# Designing a minibinder against a bacterial cytokinin riboside 5'-monophosphate phosphoribohydrolase

The chemical problem at this site is to cover greasy methionine, leucine and aromatic side chains while accommodating the charged and polar groups among them. The target is a bacterial cytokinin riboside 5'-monophosphate phosphoribohydrolase, and the binder has 76 residues. All structures and binding effects here come from computation, not experiment.

Target sequence: MKLAVYCGSKPGKDPRYAQEAKALGQSMVEHHWDLVFGGGHSGLMGIVADAVLAHGGRAYGVIPEALVDREMAHQGLTELHTVKDMHERKMQMMNMADAFVALPGGPGTMEELFEVWTWHMLNYHQKPCFLLNLYGYYDAFITLLDNMISHEFAWPEVTRSLVVLDSVEELMQRLRRH

Starting binder: MKANIKELNLDTPEQIIKALKEGKEELKGYSIYTKALFYAAVAKKSGNIDLVRKFVYEYEDEEQRKVFEIFLRYLQ

In silico complex, binder last:
């Protein structure tokens, strides 16, 4: 089974984010989940990949050709899938993964999550989409989701297509029921 | 939603064209990727790839056509 992880290319201000990324990578290996990610070596992205590899797991990166030469690519991956452009990266990652999770991150993390989440809402795939709300990082976003529904800009289907979790342990329990 | 693939009736060419027109309108303002996946999903579910391709090439720009062809390939 392969889990796609979307997260920051920076570690963030709070060192607990890096600690959780490490814990996720270790727990994925213990539960036999391979990593699929953007292929970069920096931030939480690199920390998850390093933790998976350090525990003997498999990490699969998907990176556009243009970014390989900028030394953005992680050098120790099980496989590095170099794709022509960002369009192919989108589908390659979706096709490889059996589930998706977003950790703390910026606009790029949210863009990736919104895409697979929208596709789930429209039934283009049936793979579960998770948001890992570590230390309340996504509390403001959850409030916005509630507002979308209560102000009738979104239907309750939104909550069925995105599963919000508070811990790595809770995530791995949900993935076991997959 | 009219773009929800599970809710589409795609048994005839007329139904496919209706679904394409309505889904295109509903997905106005969505990303190029979501639109491409809609078209590719209709092509796959209906089995009428040529009809869907003809629609995309008639009603969408060059960038949308490119992404549609990429996504169609991945769904095969």
């Amino acid at each position: 089974m392969k889990l796609a992880v979307y997260c920051g290319s920076k570690p963030g201000k709070d060192p607990r984010y890096a600690q959780e990324a490490k814990a996720l990578g270790q727990s994925m290996v213990e539960h036999h989940w391979d990593l699929v990610f953007g292929g970069g070596h920096s931030g939480l992205m690199g920390i998850v990949a390093d933790a998976v590899l350090a525990h003997g797991g498999r990490a699969y990166g998907v990176i556009p050709e243009a970014l390989v030469d900028r030394e953005m690519a992680h050098q120790g991956l099980t496989e590095l899938h170099t794709v022509k452009d960002m369009h192919e990266r989108k589908m390659q990652m979706m096709n490889m993964a059996d589930a998706f999770v977003a950790l703390p991150g910026g606009p790029g993390t949210m863009e990736e999550l919104f895409e697979v989440w929208t596709w789930h809402m429209l039934n283009y795939h049936q793979k579960p989409c998770f948001l890992l709300n570590l230390y309340g990082y996504y509390d403001a976003f959850i409030t916005l989701l509630d507002n979308m529904i209560s102000h009738e800009f979104a239907w309750p289907e939104v909550t069925r297509s995105l599963v919000v979790l508070d811990s790595v342990e809770e995530l791995m329990q949900r993935l076991r029921r997959h | 939603m009219k773009a929800n693939i599970k809710e589409l009736n795609l048994d005839t060419p007329e139904q496919i064209i209706k679904a394409l027109k309505e889904g295109k309108e509903e997905l106005k303002g969505y990303s190029i990727y979501t639109k491409a996946l809609f078209y590719a999903a209709v092509a796959k579910k209906s089995g009428n790839i040529d009809l869907v391709r003809k629609f995309v090439y008639e009603y969408e720009d060059e960038e949308q056509r490119k992404v549609f062809e990429i996504f169609l390939r991945y769904l095969q």

In the starting model, the binder's N-terminal loop runs along target L122, N123 and Y124. Helix 2 reaches from target H87, K90 and E115 to W119 and Y124, while helix 4 lies across target H87, E88, M91 and Q92. Each design is compared with the parent sequence, meaning the best one so far.

## L27M

With L27M, in helix 1, predicted affinity falls. The leucine only grazes target L122 and Y124, and the methionine variant yields no reliable model of the complex. Such marginal contacts do not explain the loss.

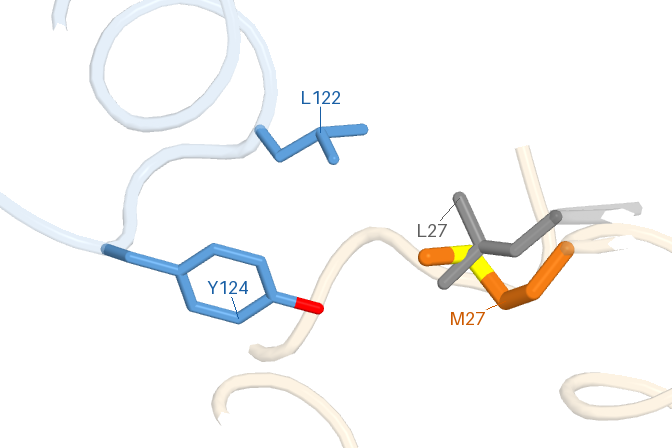
L27M near target L122 and Y124, with the old side chain in gray, the new one in orange and target residues in blue. In every panel, a dashed line is a polar contact in that particular model; only those that persist from model to model count as bonds in the text.

## A3V

A3V, in the N-terminal loop, is predicted to impair binding. The alanine's backbone hydrogen-bonds to target Y124, whereas the valine variant cannot be placed with confidence. A branched side chain might disturb the backbone geometry here.

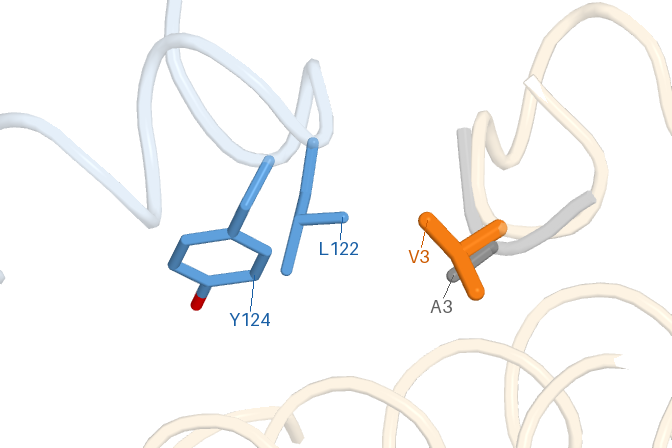
A3V beside target L122 and Y124.

## N4I+Y33L

N4I+Y33L is strongly disfavored by the calculation. In the parent sequence, loop residue N4 contacts target L122 and hydrogen-bonds to N123. Y33, in helix 2, hydrogen-bonds to target H87 and also rests against K90 and E115. Neither new side chain can form hydrogen bonds, but with two substitutions and no dependable structure, the blame cannot be divided.

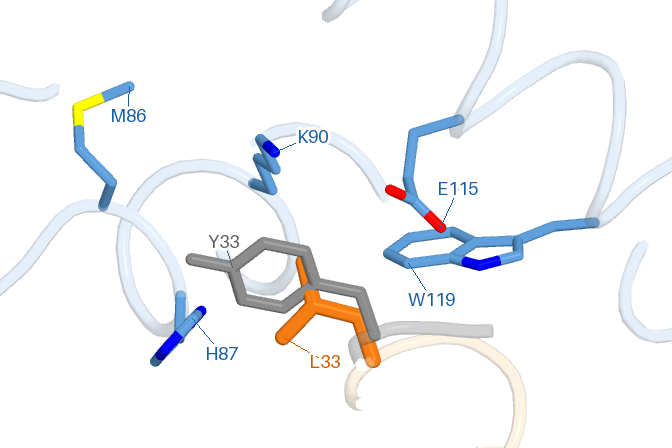
Y33L among target M86, H87, K90, E115 and W119.

## Y33D

For Y33D, the predicted effect is positive. Aspartate keeps the hydrogen bond and contact with target H87 and forms a salt bridge with K90, which plausibly outweighs having target E115's negative charge nearby. Elsewhere, binder F71 gains contact with target H87, while binder K66 loses its salt bridge to target D85 and binder L75 leaves target M91. Y33D enters the parent sequence.

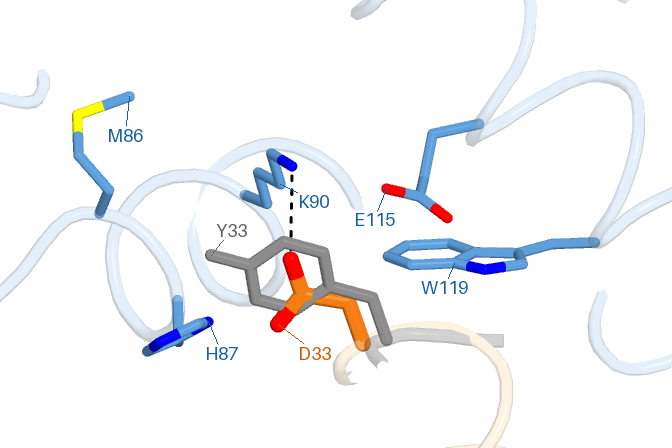
Y33D with target M86, H87, K90, E115 and W119.

## Y74M

Predicted affinity rises with Y74M, in helix 4. Methionine gives up the tyrosine's hydrogen bond to target E88 but still lies against E88, M91 and Q92. Its backbone now hydrogen-bonds to target N95, which binder Q76 also touches. A flexible side chain may let this end of the helix settle more comfortably. Y74M is kept.

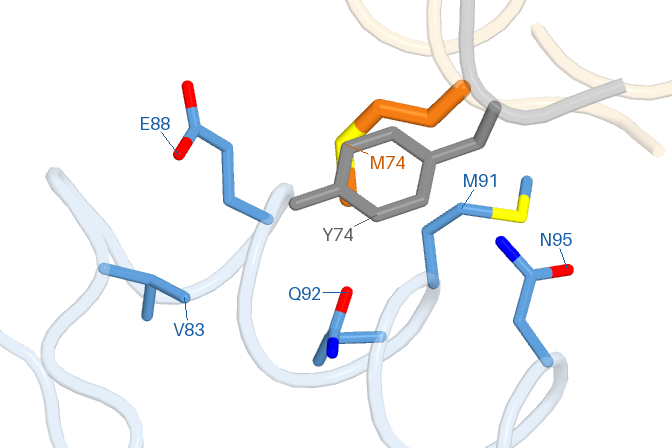
Y74M facing target V83, E88, M91, Q92 and N95.

## Y39L

Y39L, in helix 2, leaves predicted affinity essentially unchanged. Neither side chain makes persistent contact with the target, which fits the neutral result. The parent sequence retains tyrosine.

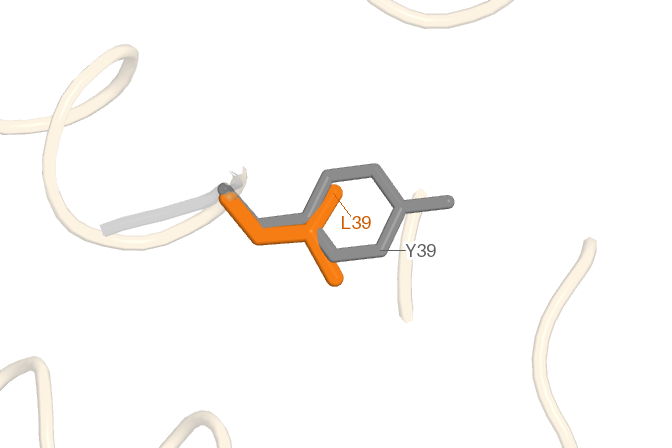
Y39L, with no target residue close enough to be drawn.

## A3K+N4E

The calculation disfavors A3K+N4E. Position 3 loses its backbone hydrogen bond to target Y124, and E4 touches target N123 without the asparagine's hydrogen bond or its contact with L122. Binder I5 loses its backbone pairing with target L122, and both I5 and K6 leave target N123. Binder L27 and Y30 gain contact with target L122, apparently too little to offset a loosened loop. Either substitution could be responsible.

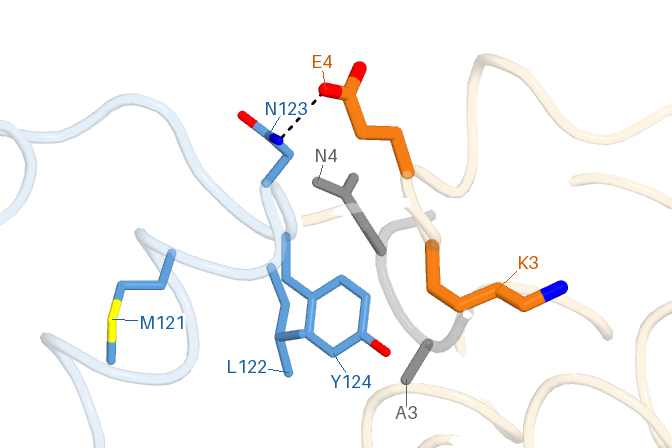
A3K+N4E along target M121, L122, N123 and Y124.

## I5V

The predicted effect of I5V is negative. In the N-terminal loop, isoleucine touches target N123 and Y124 and forms a backbone-to-backbone hydrogen bond with L122. Valine keeps only the Y124 contact, and binder L37 also loses touch with target M91. Isoleucine's extra carbon may help seat the loop so that the backbones can pair.

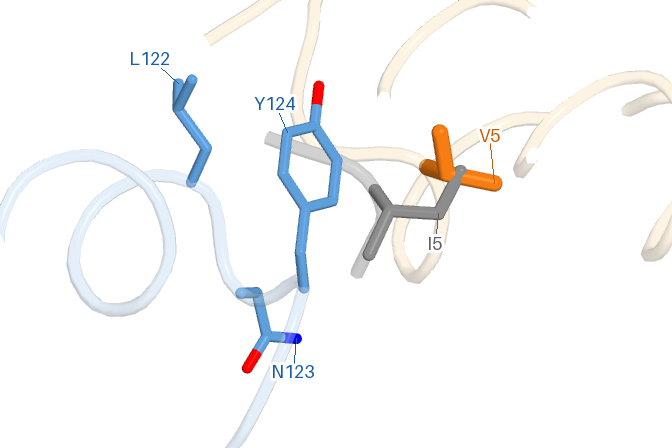
I5V against target L122, N123 and Y124.

## F38Y

F38Y, in helix 2, is predicted to impair binding. Both rings rest on target Y124, so the contacts offer no explanation. The added hydroxyl may be crowded or lack a polar partner.

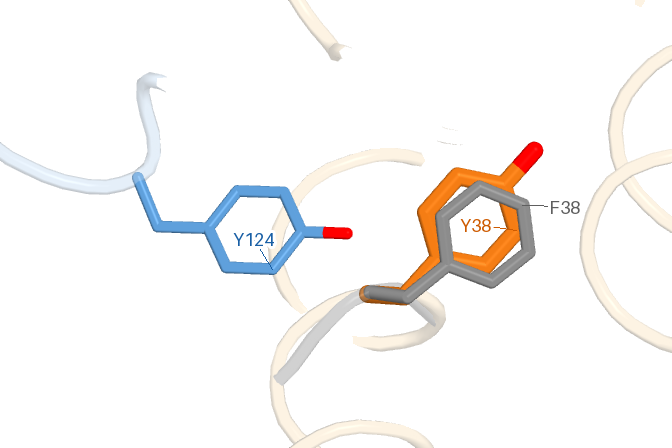
F38Y next to target Y124.

## S31D

Predicted affinity falls with S31D, in the loop before helix 2. Serine hydrogen-bonds to target E115, whereas aspartate brings a like charge close to it, and binder T34 loses its own hydrogen bond to that glutamate. Repulsion is a likely cause. Unlike D33, this aspartate gains no compensating salt bridge.

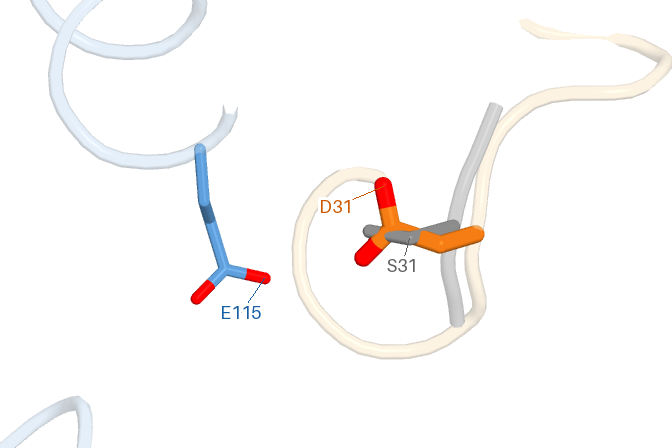
S31D beside target E115.

## N4D+I70S

N4D+I70S is predicted to improve binding. D4, similar in shape to asparagine, preserves the contacts with target L122 and N123, including the N123 hydrogen bond. In helix 4, I70 merely rests against target E88, while serine adds a hydrogen bond to it. Binder L75 also regains target M91. A hydroxyl is a sensible partner for glutamate, but neither substitution is tested alone, so the gain belongs to the pair. Both are carried forward.

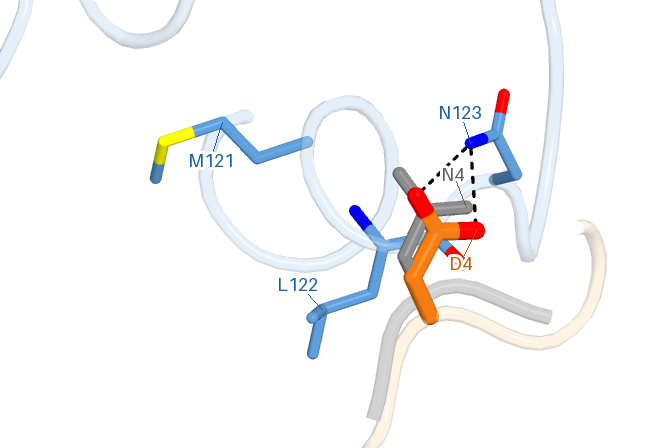
N4D near target M121, L122 and N123.

## D4T+K6H

D4T+K6H, both in the N-terminal loop, has a negative predicted effect. H6 keeps the lysine's contact with target N123 and adds a hydrogen bond to its backbone. T4 still touches target N123 but loses the hydrogen bond to it and the L122 contact. Binder I5 again loses its backbone pairing with target L122 and its N123 contact. These losses may outweigh the new bond, though the two substitutions cannot be separated.

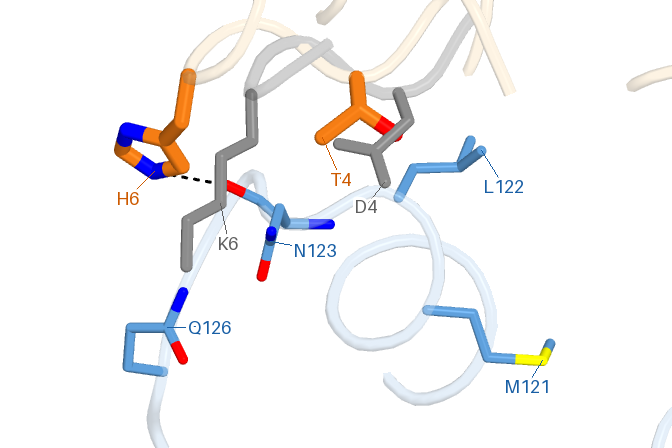
D4T+K6H with target M121, L122, N123 and Q126.

## Y30N+F38W

With Y30N+F38W, predicted affinity falls. In the loop before helix 2, Y30 leans on target T118, which the smaller asparagine scarcely reaches. W38 contacts target Y124 as phenylalanine does, but binder A3 loses its backbone hydrogen bond to that tyrosine, and binder D4 leaves target L122. Lost packing at 30, extra bulk at 38, or both could be the cause.

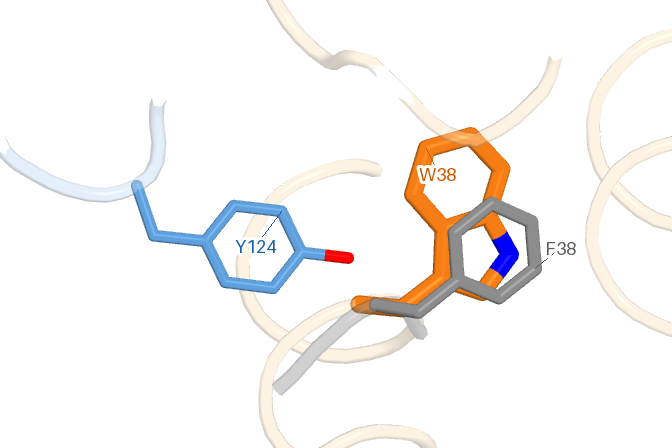
F38W against target Y124.

## D4M

D4M is disfavored by the calculation. Methionine keeps contact with target L122 but loses N123, including the hydrogen bond. Binder I5 loses its N123 contact and backbone pairing with target L122, as in the E4 and T4 designs. This single substitution supports the inference that aspartate or asparagine at position 4 holds the neighboring backbone in register.

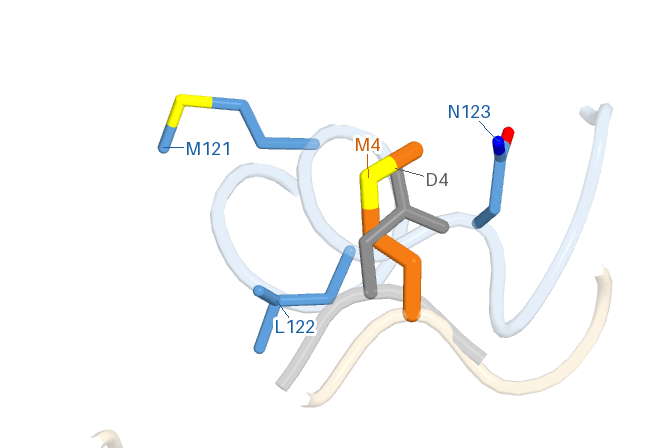
D4M alongside target M121, L122 and N123.

## A41N

A41N, in helix 2, is favored by the calculation. Both residues touch target Y124 and no new hydrogen bond appears, so the contacts leave the gain unexplained. The larger amide may cover the ring better. A41N joins the parent sequence.

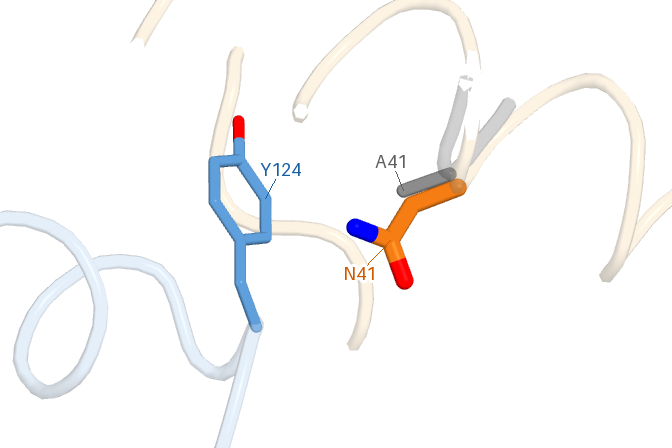
A41N beside target Y124.

## M74V

Predicted affinity falls sharply with M74V. Valine touches target M91 and N95 but loses the methionine's contacts with E88 and Q92 and its backbone hydrogen bond to N95. Binder S70 also stops packing against target E88, although binder R73 is no longer near the like charge of target K84. Tyrosine and methionine both span this patch, so valine is probably too short, and its branching also suits a helix poorly.

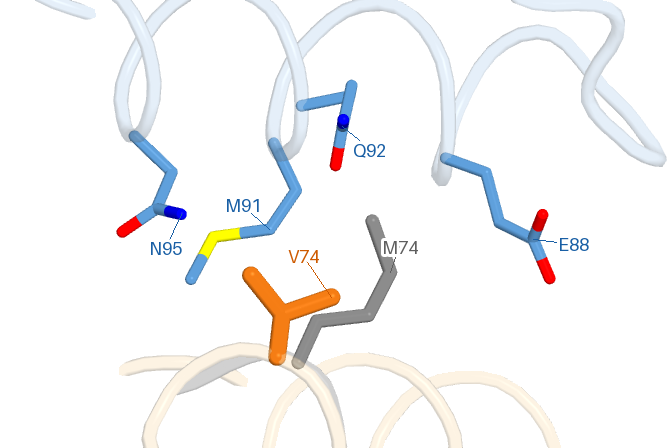
M74V facing target E88, M91, Q92 and N95.

## What this target wants from a binder

The best design overall carries N4D+Y33D+A41N+I70S+Y74M. Its predicted binding is much better than that of the starting binder, and its interface is modelled with confidence.

Final binder: MKADIKELNLDTPEQIIKALKEGKEELKGYSIDTKALFYANVAKKSGNIDLVRKFVYEYEDEEQRKVFESFLRMLQ

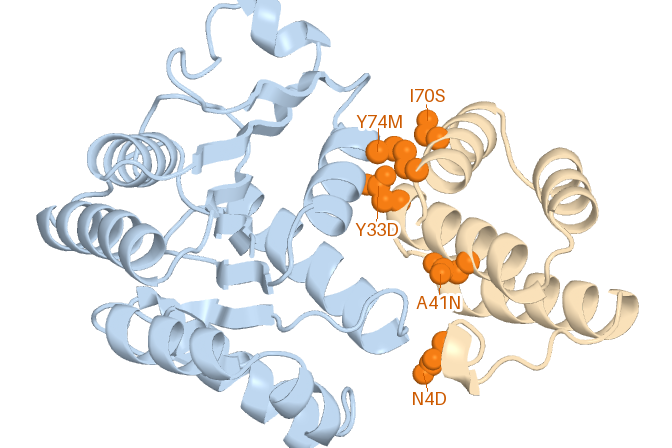
The final complex, with the target in pale blue, the binder in pale orange and side chains that differ from the start as orange spheres.

Along target L122, N123 and Y124, the predictions favor a binder loop that keeps its backbone hydrogen bonds: alanine at 3, aspartate or asparagine at 4, and isoleucine at 5. From helix 2, they favor phenylalanine at 38 and asparagine at 41 against target Y124. Binder L37 and F71 cover target M91 and W119, though neither is varied here.

At the charged patch, the predictions favor aspartate at 33, paired with target K90 and H87, and serine at 31, which joins binder T34 in hydrogen-bonding to target E115. On helix 4, they favor a long, flexible methionine at 74 across target E88, M91 and Q92. Serine at 70 and arginine at 73 complement target E88, although the serine is supported only together with N4D.

The calculations argue against an uncompensated negative charge beside target E115, larger aromatics at 38, a short branched residue at 74, methionine at 27, and substitutions that loosen the N-terminal loop's hold on the target.